# Reading an Interface: A Three-Helix Binder for the DNA Polymerase III Chi Subunit

## The starting design

The target is the chi subunit of DNA polymerase III from Parachlamydia, part of the machinery that copies bacterial DNA. The sequence used here may be only one domain of it.

Target sequence: MQEKNSPSIHFLPAKNVREKLTSICETVRQHFAKQKRILIAAPNEEAARYLNALLWKQPEESFLPHIWSESQTEECVAITFSKNNVNQAAVLLNLCPSVHSEWDSFEQIYDLFDETDPEKQKASESRHVYYTEKGCQIHFEPPIHLEVNDR

The binder is a 90-residue minibinder whose three helices are rich in arginine and glutamate.

Starting design: QRELFERVKFAYRLLARLARRYGPELEEDFEELLRRYQELERAYEAVERSGGEDEEARREFRRRLREFRRAFYELAEVVMELQERRSRRR

The structures and the verdicts on binding alike are computed; they estimate interface quality, and no experiment stands behind them.

The starting design had no dependable predicted placement on the target, so its contacts could not be read. Each trial below edited the running best, and its edits were carried forward only if the variant was predicted to bind better.

## Along helices 1 and 3

Trial 1 introduced Val8Arg/Leu65Ile/Arg69Lys; relative to the running best, binding was predicted to deteriorate. Position 8 lies on helix 1, and positions 65 and 69 on helix 3. The edits put a charge in place of a small apolar side chain, reshaped another apolar one, and swapped one positive residue for another. Neither the old nor the new binder had a trustworthy pose, so contacts cannot explain the result.

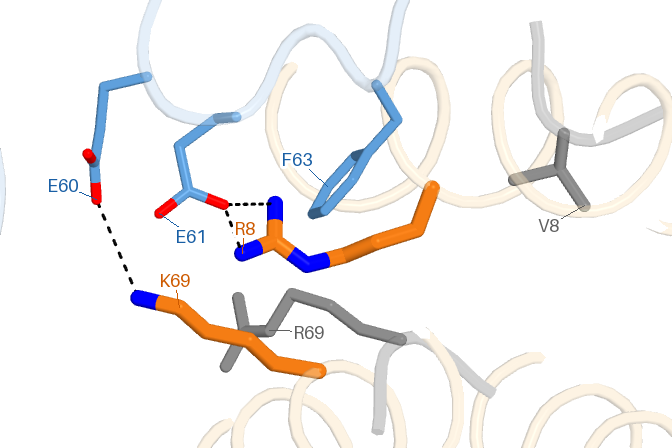
Val8Arg and Arg69Lys near target residues Glu60, Glu61 and Phe63, with old side chains in gray, new ones in orange and the target's in blue. In every panel, a dashed line is a polar contact in that particular model; only those that persist from model to model count as bonds in the text.

With Leu65Ile/Phe68Ala/Tyr73Lys, all on helix 3, the binder of trial 2 ended up with worse predicted binding. Two aromatic rings were removed, one for a small methyl group and one for a flexible positive chain. Again there was no reliable placement before or after, so the cause stays open. Leu65Ile appeared in both trials, but never alone, and cannot be blamed for either.

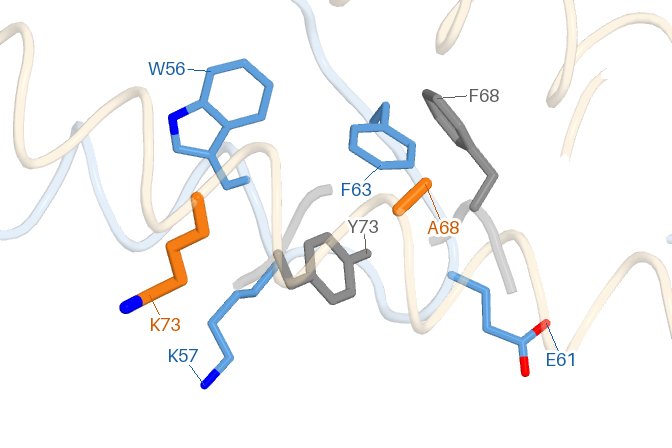
Phe68Ala and Tyr73Lys near target residues Trp56, Lys57, Glu61 and Phe63.

## Position 10 on helix 1

Against the target, the Phe10His variant of trial 3 was predicted to perform far better than the running best. It was carried forward as the new running best. The model now placed the binder with confidence: His10 packed against the target's Pro65 and hydrogen-bonded to its Glu75. A likely reason is that histidine offers both a ring and polar atoms, whereas phenylalanine cannot make a side-chain hydrogen bond of this kind.

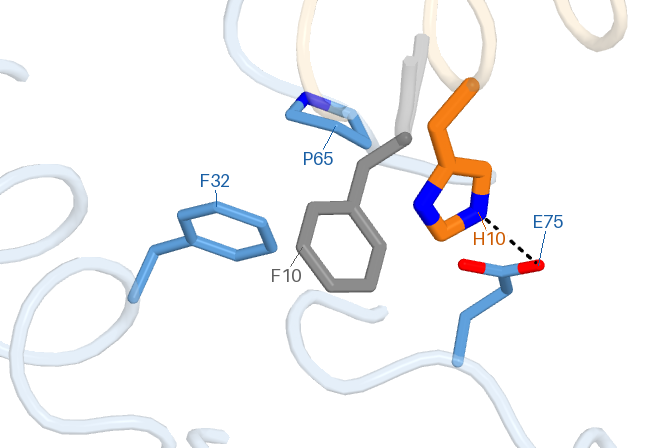
Phe10His near target residues Phe32, Pro65 and Glu75.

Trial 4 combined His10Leu/Gln83Arg/Glu84Arg; relative to the running best, binding was predicted to deteriorate greatly. Leu10 packed against the target's Phe32 and Pro65, but the hydrogen bond to Glu75 was gone. On helix 3, Arg83 exchanged Gln83's packing on the target's Arg49 for a hydrogen bond to the backbone of Trp68. Arg84 lay against Arg49, a residue of like charge that Glu84 had hardly reached. Leucine's inability to hydrogen-bond may have contributed, though three edits came together.

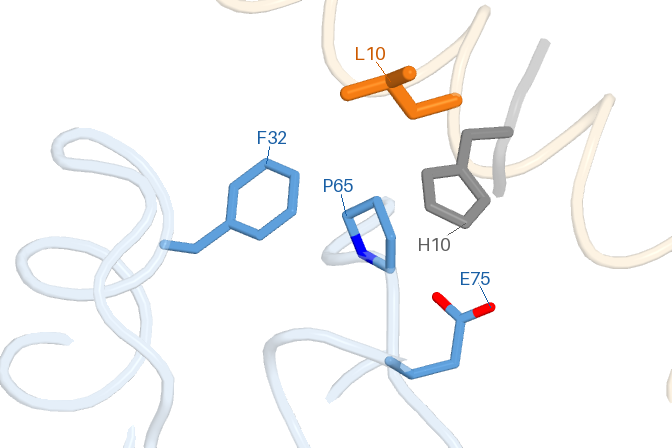
His10Leu near target residues Phe32, Pro65 and Glu75.

## The far end of helix 3

With Val79Ala/Met80Asp/Glu84Arg, the binder of trial 5 ended up with better predicted binding, and all three edits were carried forward into the new running best. Position 79 had no steady contact with the target before or after. Met80 had packed against the target's Ala53; Asp80 kept that packing and added a salt bridge with Arg49. Arg84 packed on Arg49 despite their like charges. The new pairing of opposite charges at position 80 is a plausible source of the gain, but no variant isolates it.

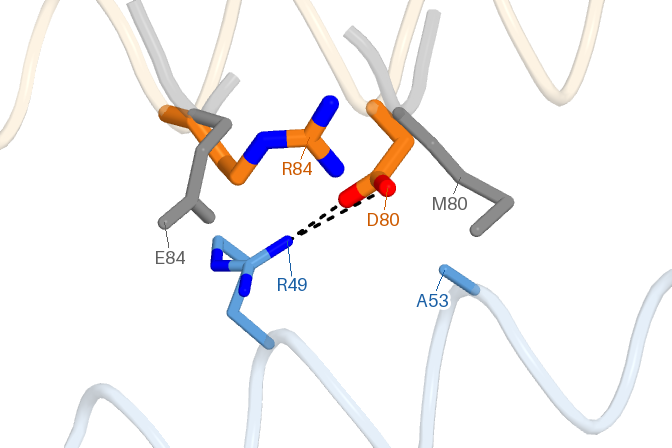
Met80Asp and Glu84Arg near target residues Arg49 and Ala53.

## The middle of both helices

Against the target, the Ala11Pro variant of trial 6 was predicted to perform far worse than the running best. Ala11, on helix 1, had packed against the target's Phe63 and Pro65. With proline there, the model no longer gave a dependable placement. Proline tends to disrupt a helix when placed within it, which probably explains the loss.

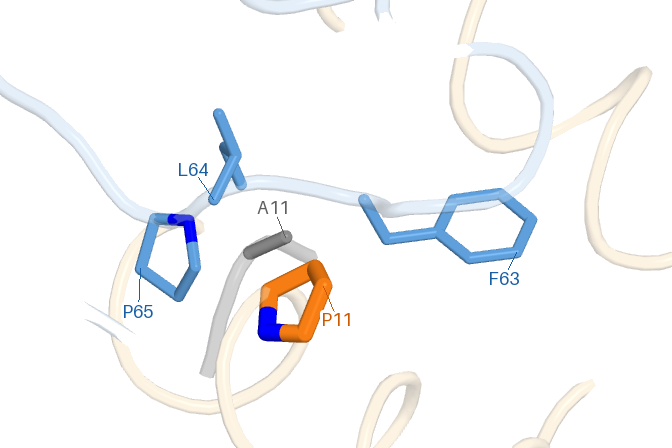
Ala11Pro near target residues Phe63, Leu64 and Pro65.

Trial 7 brought in Leu65Ser/Tyr73Trp/Gln83Arg; relative to the running best, binding was predicted to deteriorate greatly, and the pose shifted. Leu65 had packed on the target's Phe63, while Ser65 made no steady contact. Tyr73 had packed on Lys57 and hydrogen-bonded to the backbone of Glu61; Trp73 packed on Trp56 and Lys57 without that bond. Arg83 lost Gln83's packing on Arg49. Small, polar serine is probably a poor partner for Phe63, but the three effects cannot be separated.

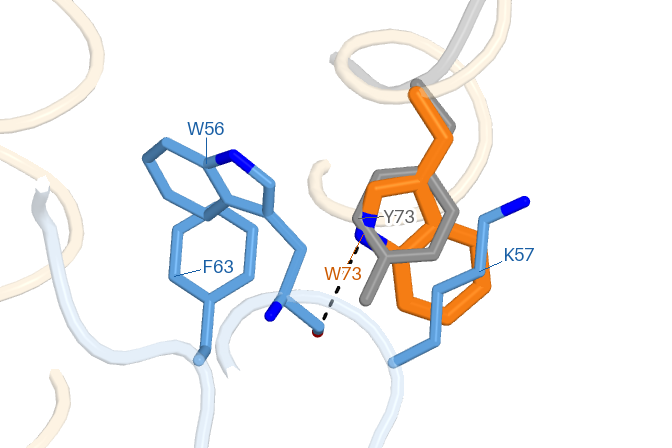
Tyr73Trp near target residues Trp56, Lys57 and Phe63, with the old binder laid onto the new pose.

With Leu15Arg on helix 1, the binder of trial 8 ended up with far worse predicted binding. Both the old leucine and the new arginine packed on the target's Trp56, so the direct contact survived. Around it, however, Ala11 moved from Pro65 to Trp56, Ala76 left Trp56, and Asp80 lost its packing on Ala53. A salt bridge gained between Arg69 and the target's Glu60 did not make up for this. A charged side chain is perhaps less at home than leucine against this aromatic surface.

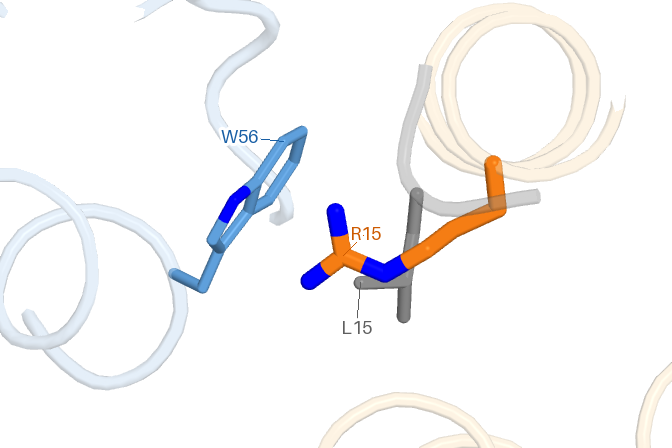
Leu15Arg near target residue Trp56.

Against the target, the Phe72Tyr/Tyr73Val/Glu77Asp variant of trial 9 was predicted to perform far worse than the running best. Tyr72 kept the packing on the target's Trp56 and Phe63, and Asp77 kept the salt bridge with Lys57. Val73 still packed on Lys57 but lost the hydrogen bond to the backbone of Glu61, which valine's side chain cannot make. Ala11 also came away from Phe63 and Pro65. The missing hydrogen bond is a reasonable suspect, not a proven one.

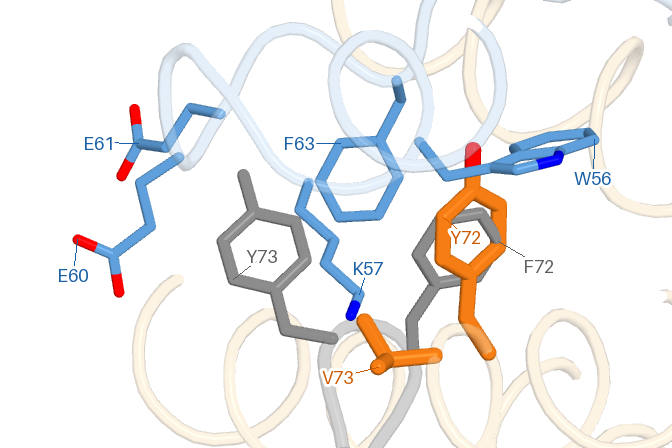
Phe72Tyr and Tyr73Val near target residues Trp56, Lys57, Glu60, Glu61 and Phe63.

Trial 10 tested Tyr73Glu alone; relative to the running best, binding was predicted to deteriorate greatly. Glu73 still packed on the target's Lys57, but the hydrogen bond to the backbone of Glu61 disappeared, as did the salt bridge between Asp80 and Arg49. The new negative charge, close to the target's own Glu61, may have been unwelcome. Here, at least, the loss belongs to position 73.

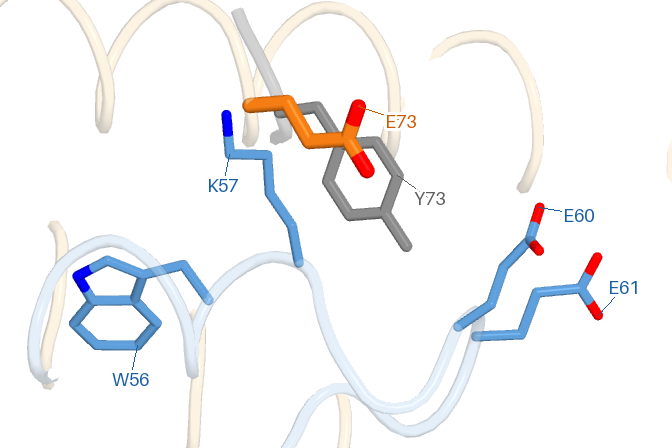
Tyr73Glu near target residues Trp56, Lys57, Glu60 and Glu61.

With Leu14Arg on helix 1, the binder of trial 11 ended up with far worse predicted binding. Leu14 had packed against the target's Pro65, His66 and Glu75. The arginine variant had no trustworthy placement, so no replacement contacts can be described. A likely reason is that a long, charged chain poorly replaces a compact apolar one beside Pro65.

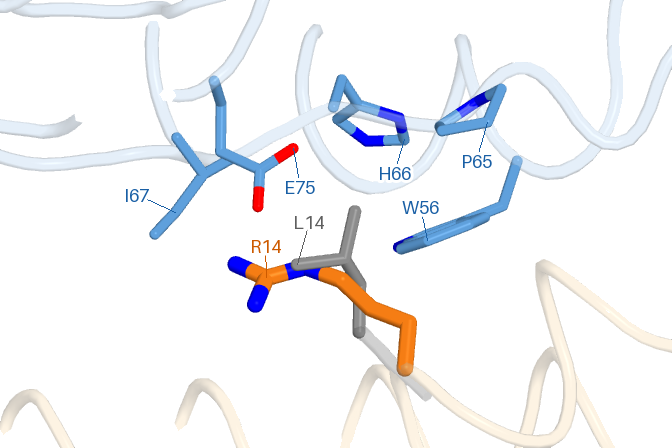
Leu14Arg near target residues Trp56, Pro65, His66, Ile67 and Glu75.

## Across the helix 1 and helix 3 face

Against the target, the Arg7Thr/Val8Trp/Phe72Met variant of trial 12 was predicted to perform far worse than the running best. Arg7 had packed on the target's Phe32, Ser62, Phe63 and Pro65 and hydrogen-bonded to the backbone of Ser62. Val8 had packed on Phe63, and Phe72 on Trp56 and Phe63. The model gave no reliable pose for the variant. Threonine is too short to replace arginine's long reach, which may matter, but the edits cannot be told apart.

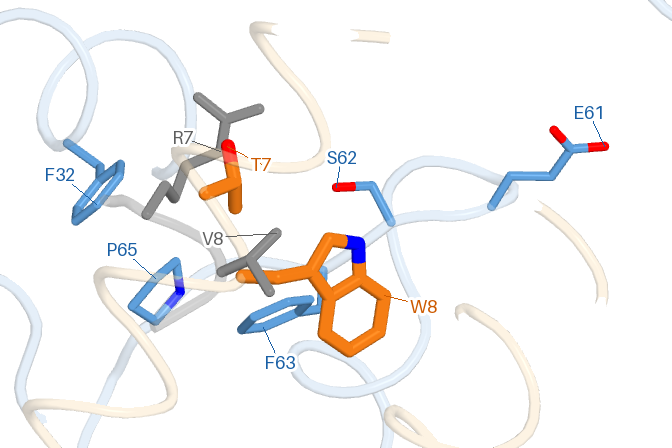
Arg7Thr and Val8Trp near target residues Phe32, Glu61, Ser62, Phe63 and Pro65.

Trial 13 joined Val8Ser/Glu77Lys/Arg84Phe; relative to the running best, binding was predicted to deteriorate greatly, and the pose shifted. Ser8 made only marginal contact with the target's Phe63. Lys77 lost the salt bridge with Lys57, and Phe84 left Arg49 to pack on Glu45 and Trp68. Ala11 and Leu14 both lost Pro65. Placing lysine opposite a target lysine replaces attraction with repulsion, a probable part of the problem.

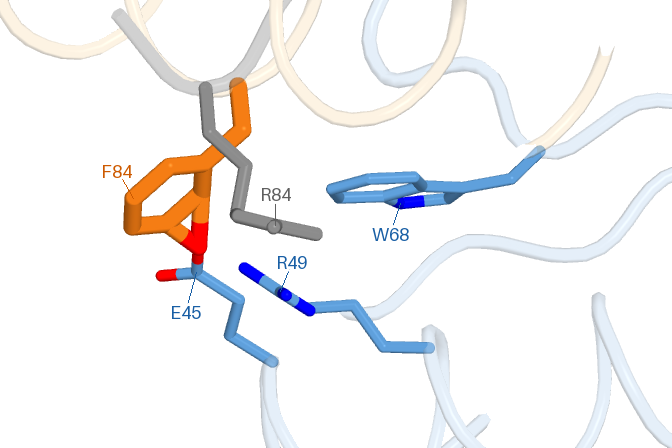
Arg84Phe near target residues Glu45, Arg49 and Trp68, with the old binder laid onto the new pose.

With Leu14Met/Phe68Val/Ala76Ile, the binder of trial 14 ended up with far worse predicted binding. Met14 kept all of Leu14's contacts and added the target's Trp56 and Ile67; Ile76 kept Trp56 and added Ala53. Yet Val68 scarcely reached Phe63, where Phe68 had packed, and Ala11 left Phe63 and Pro65 for Trp56. The smaller valine may have weakened the hold on Phe63. More contacts at two positions did not mean a better prediction overall.

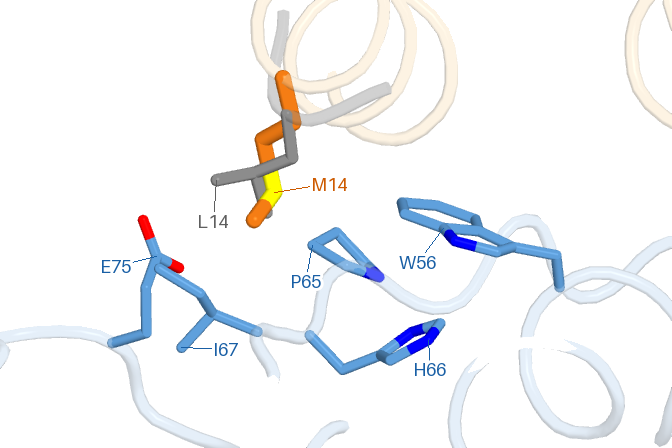
Leu14Met near target residues Trp56, Pro65, His66, Ile67 and Glu75.

Against the target, the His10Leu/Tyr73Ile/Glu77Asp variant of trial 15 was predicted to perform far worse than the running best. Leu10 stayed on the target's Pro65 but lost the hydrogen bond to Glu75. Ile73 packed on Trp56 and Lys57 but lost the one to the backbone of Glu61. Asp77 preserved the salt bridge with Lys57. Two apolar side chains had replaced two that could hydrogen-bond, which plausibly accounts for much of the decline.

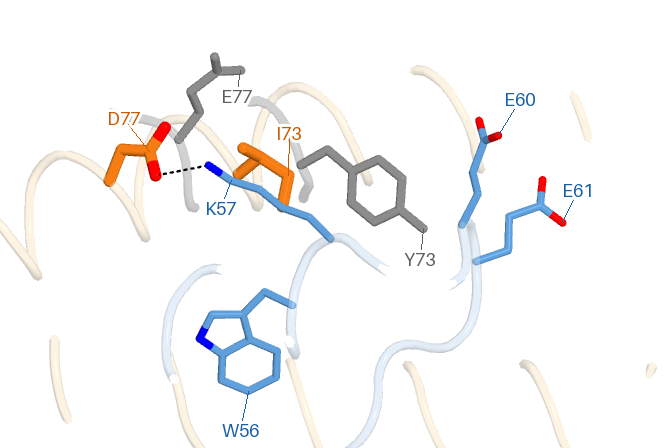
Tyr73Ile and Glu77Asp near target residues Trp56, Lys57, Glu60 and Glu61.

Trial 16 assembled Arg7His/Ala11Tyr/Asp80Gln; relative to the running best, binding was predicted to deteriorate greatly. The binder lost its dependable placement, and with it Arg7's contacts around Phe63, Ala11's packing on Phe63 and Pro65, and Asp80's salt bridge with Arg49. Tyrosine is far bulkier than the alanine it replaced and may not have fitted, but no single edit can be held responsible.

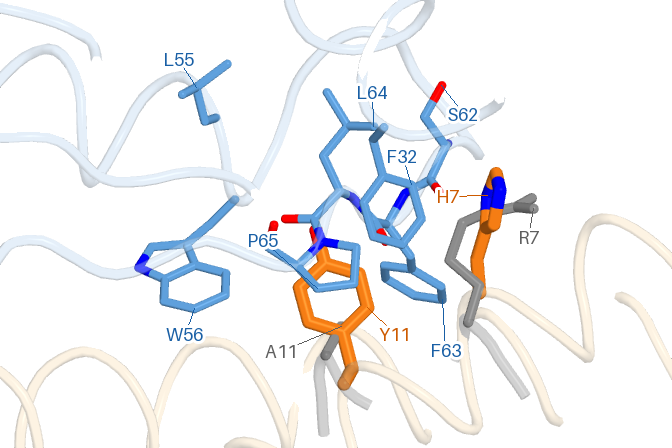
Arg7His and Ala11Tyr near target residues Phe32, Leu55, Trp56, Ser62, Phe63, Leu64 and Pro65.

With Ala76Leu on helix 3, the binder of trial 17 ended up with far worse predicted binding. Leu76 still packed on the target's Trp56, as Ala76 had. The neighbours changed instead: Ala11 moved from Pro65 to Trp56, Glu77 lost its salt bridge with Lys57, and Asp80 lost its packing on Ala53. The larger side chain probably disturbed a close fit.

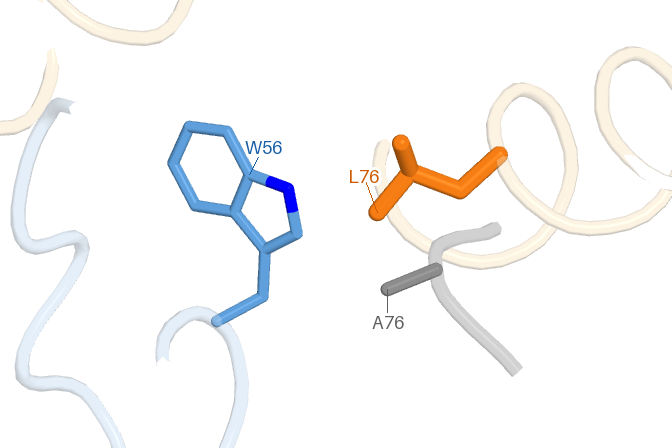
Ala76Leu near target residue Trp56.

## What this target wants from a binder

The overall best was the design from trial 5, which carries Phe10His, Val79Ala, Met80Asp and Glu84Arg. It was predicted to bind far better than the starting design.

Final design: QRELFERVKHAYRLLARLARRYGPELEEDFEELLRRYQELERAYEAVERSGGEDEEARREFRRRLREFRRAFYELAEVADELQRRRSRRR

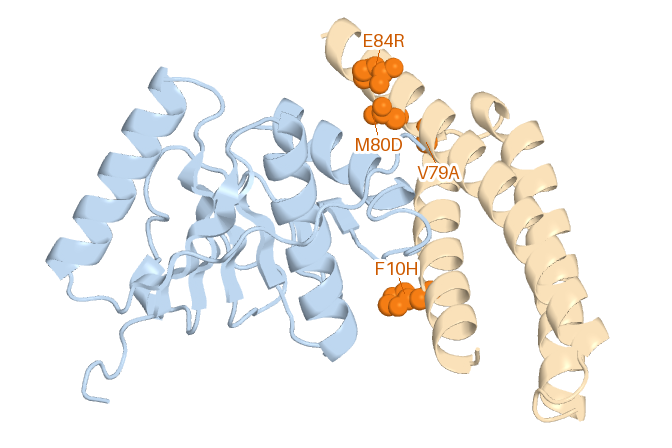
The whole final complex, with the target in pale blue, the binder in pale orange and the side chains that differ from the start as orange spheres.

The predictions favor a binder that lays helices 1 and 3 over the target's Trp56, Phe63 and Pro65. On helix 1, position 10 wants a side chain that can both pack on Pro65 and hydrogen-bond to Glu75; histidine did so, and leucine, tried twice in company, did not. Positions 14 and 15 favor leucine over arginine. Position 11 favors small alanine: proline failed alone, and tyrosine failed among other edits.

On helix 3, position 73 favors tyrosine, which reaches both Lys57 and the backbone of Glu61. Glutamate failed there alone; tryptophan, valine and isoleucine failed in combinations, each without that hydrogen bond. Position 76 favors alanine over leucine. Apolar side chains at 65, 68 and 72 appear to suit Phe63, though their replacements were never tested singly.

Charge should complement the target: a negative residue at 77 faces Lys57, and aspartate at 80 pairs with Arg49. The benefit of arginine at 84 remains unclear, since it sits beside a like charge and arrived with other edits. What to avoid is proline within helix 1, added bulk where alanine fits closely, and charge where leucine packs. A retained contact is no guarantee either, because several edits kept theirs while the surrounding interface was predicted to suffer.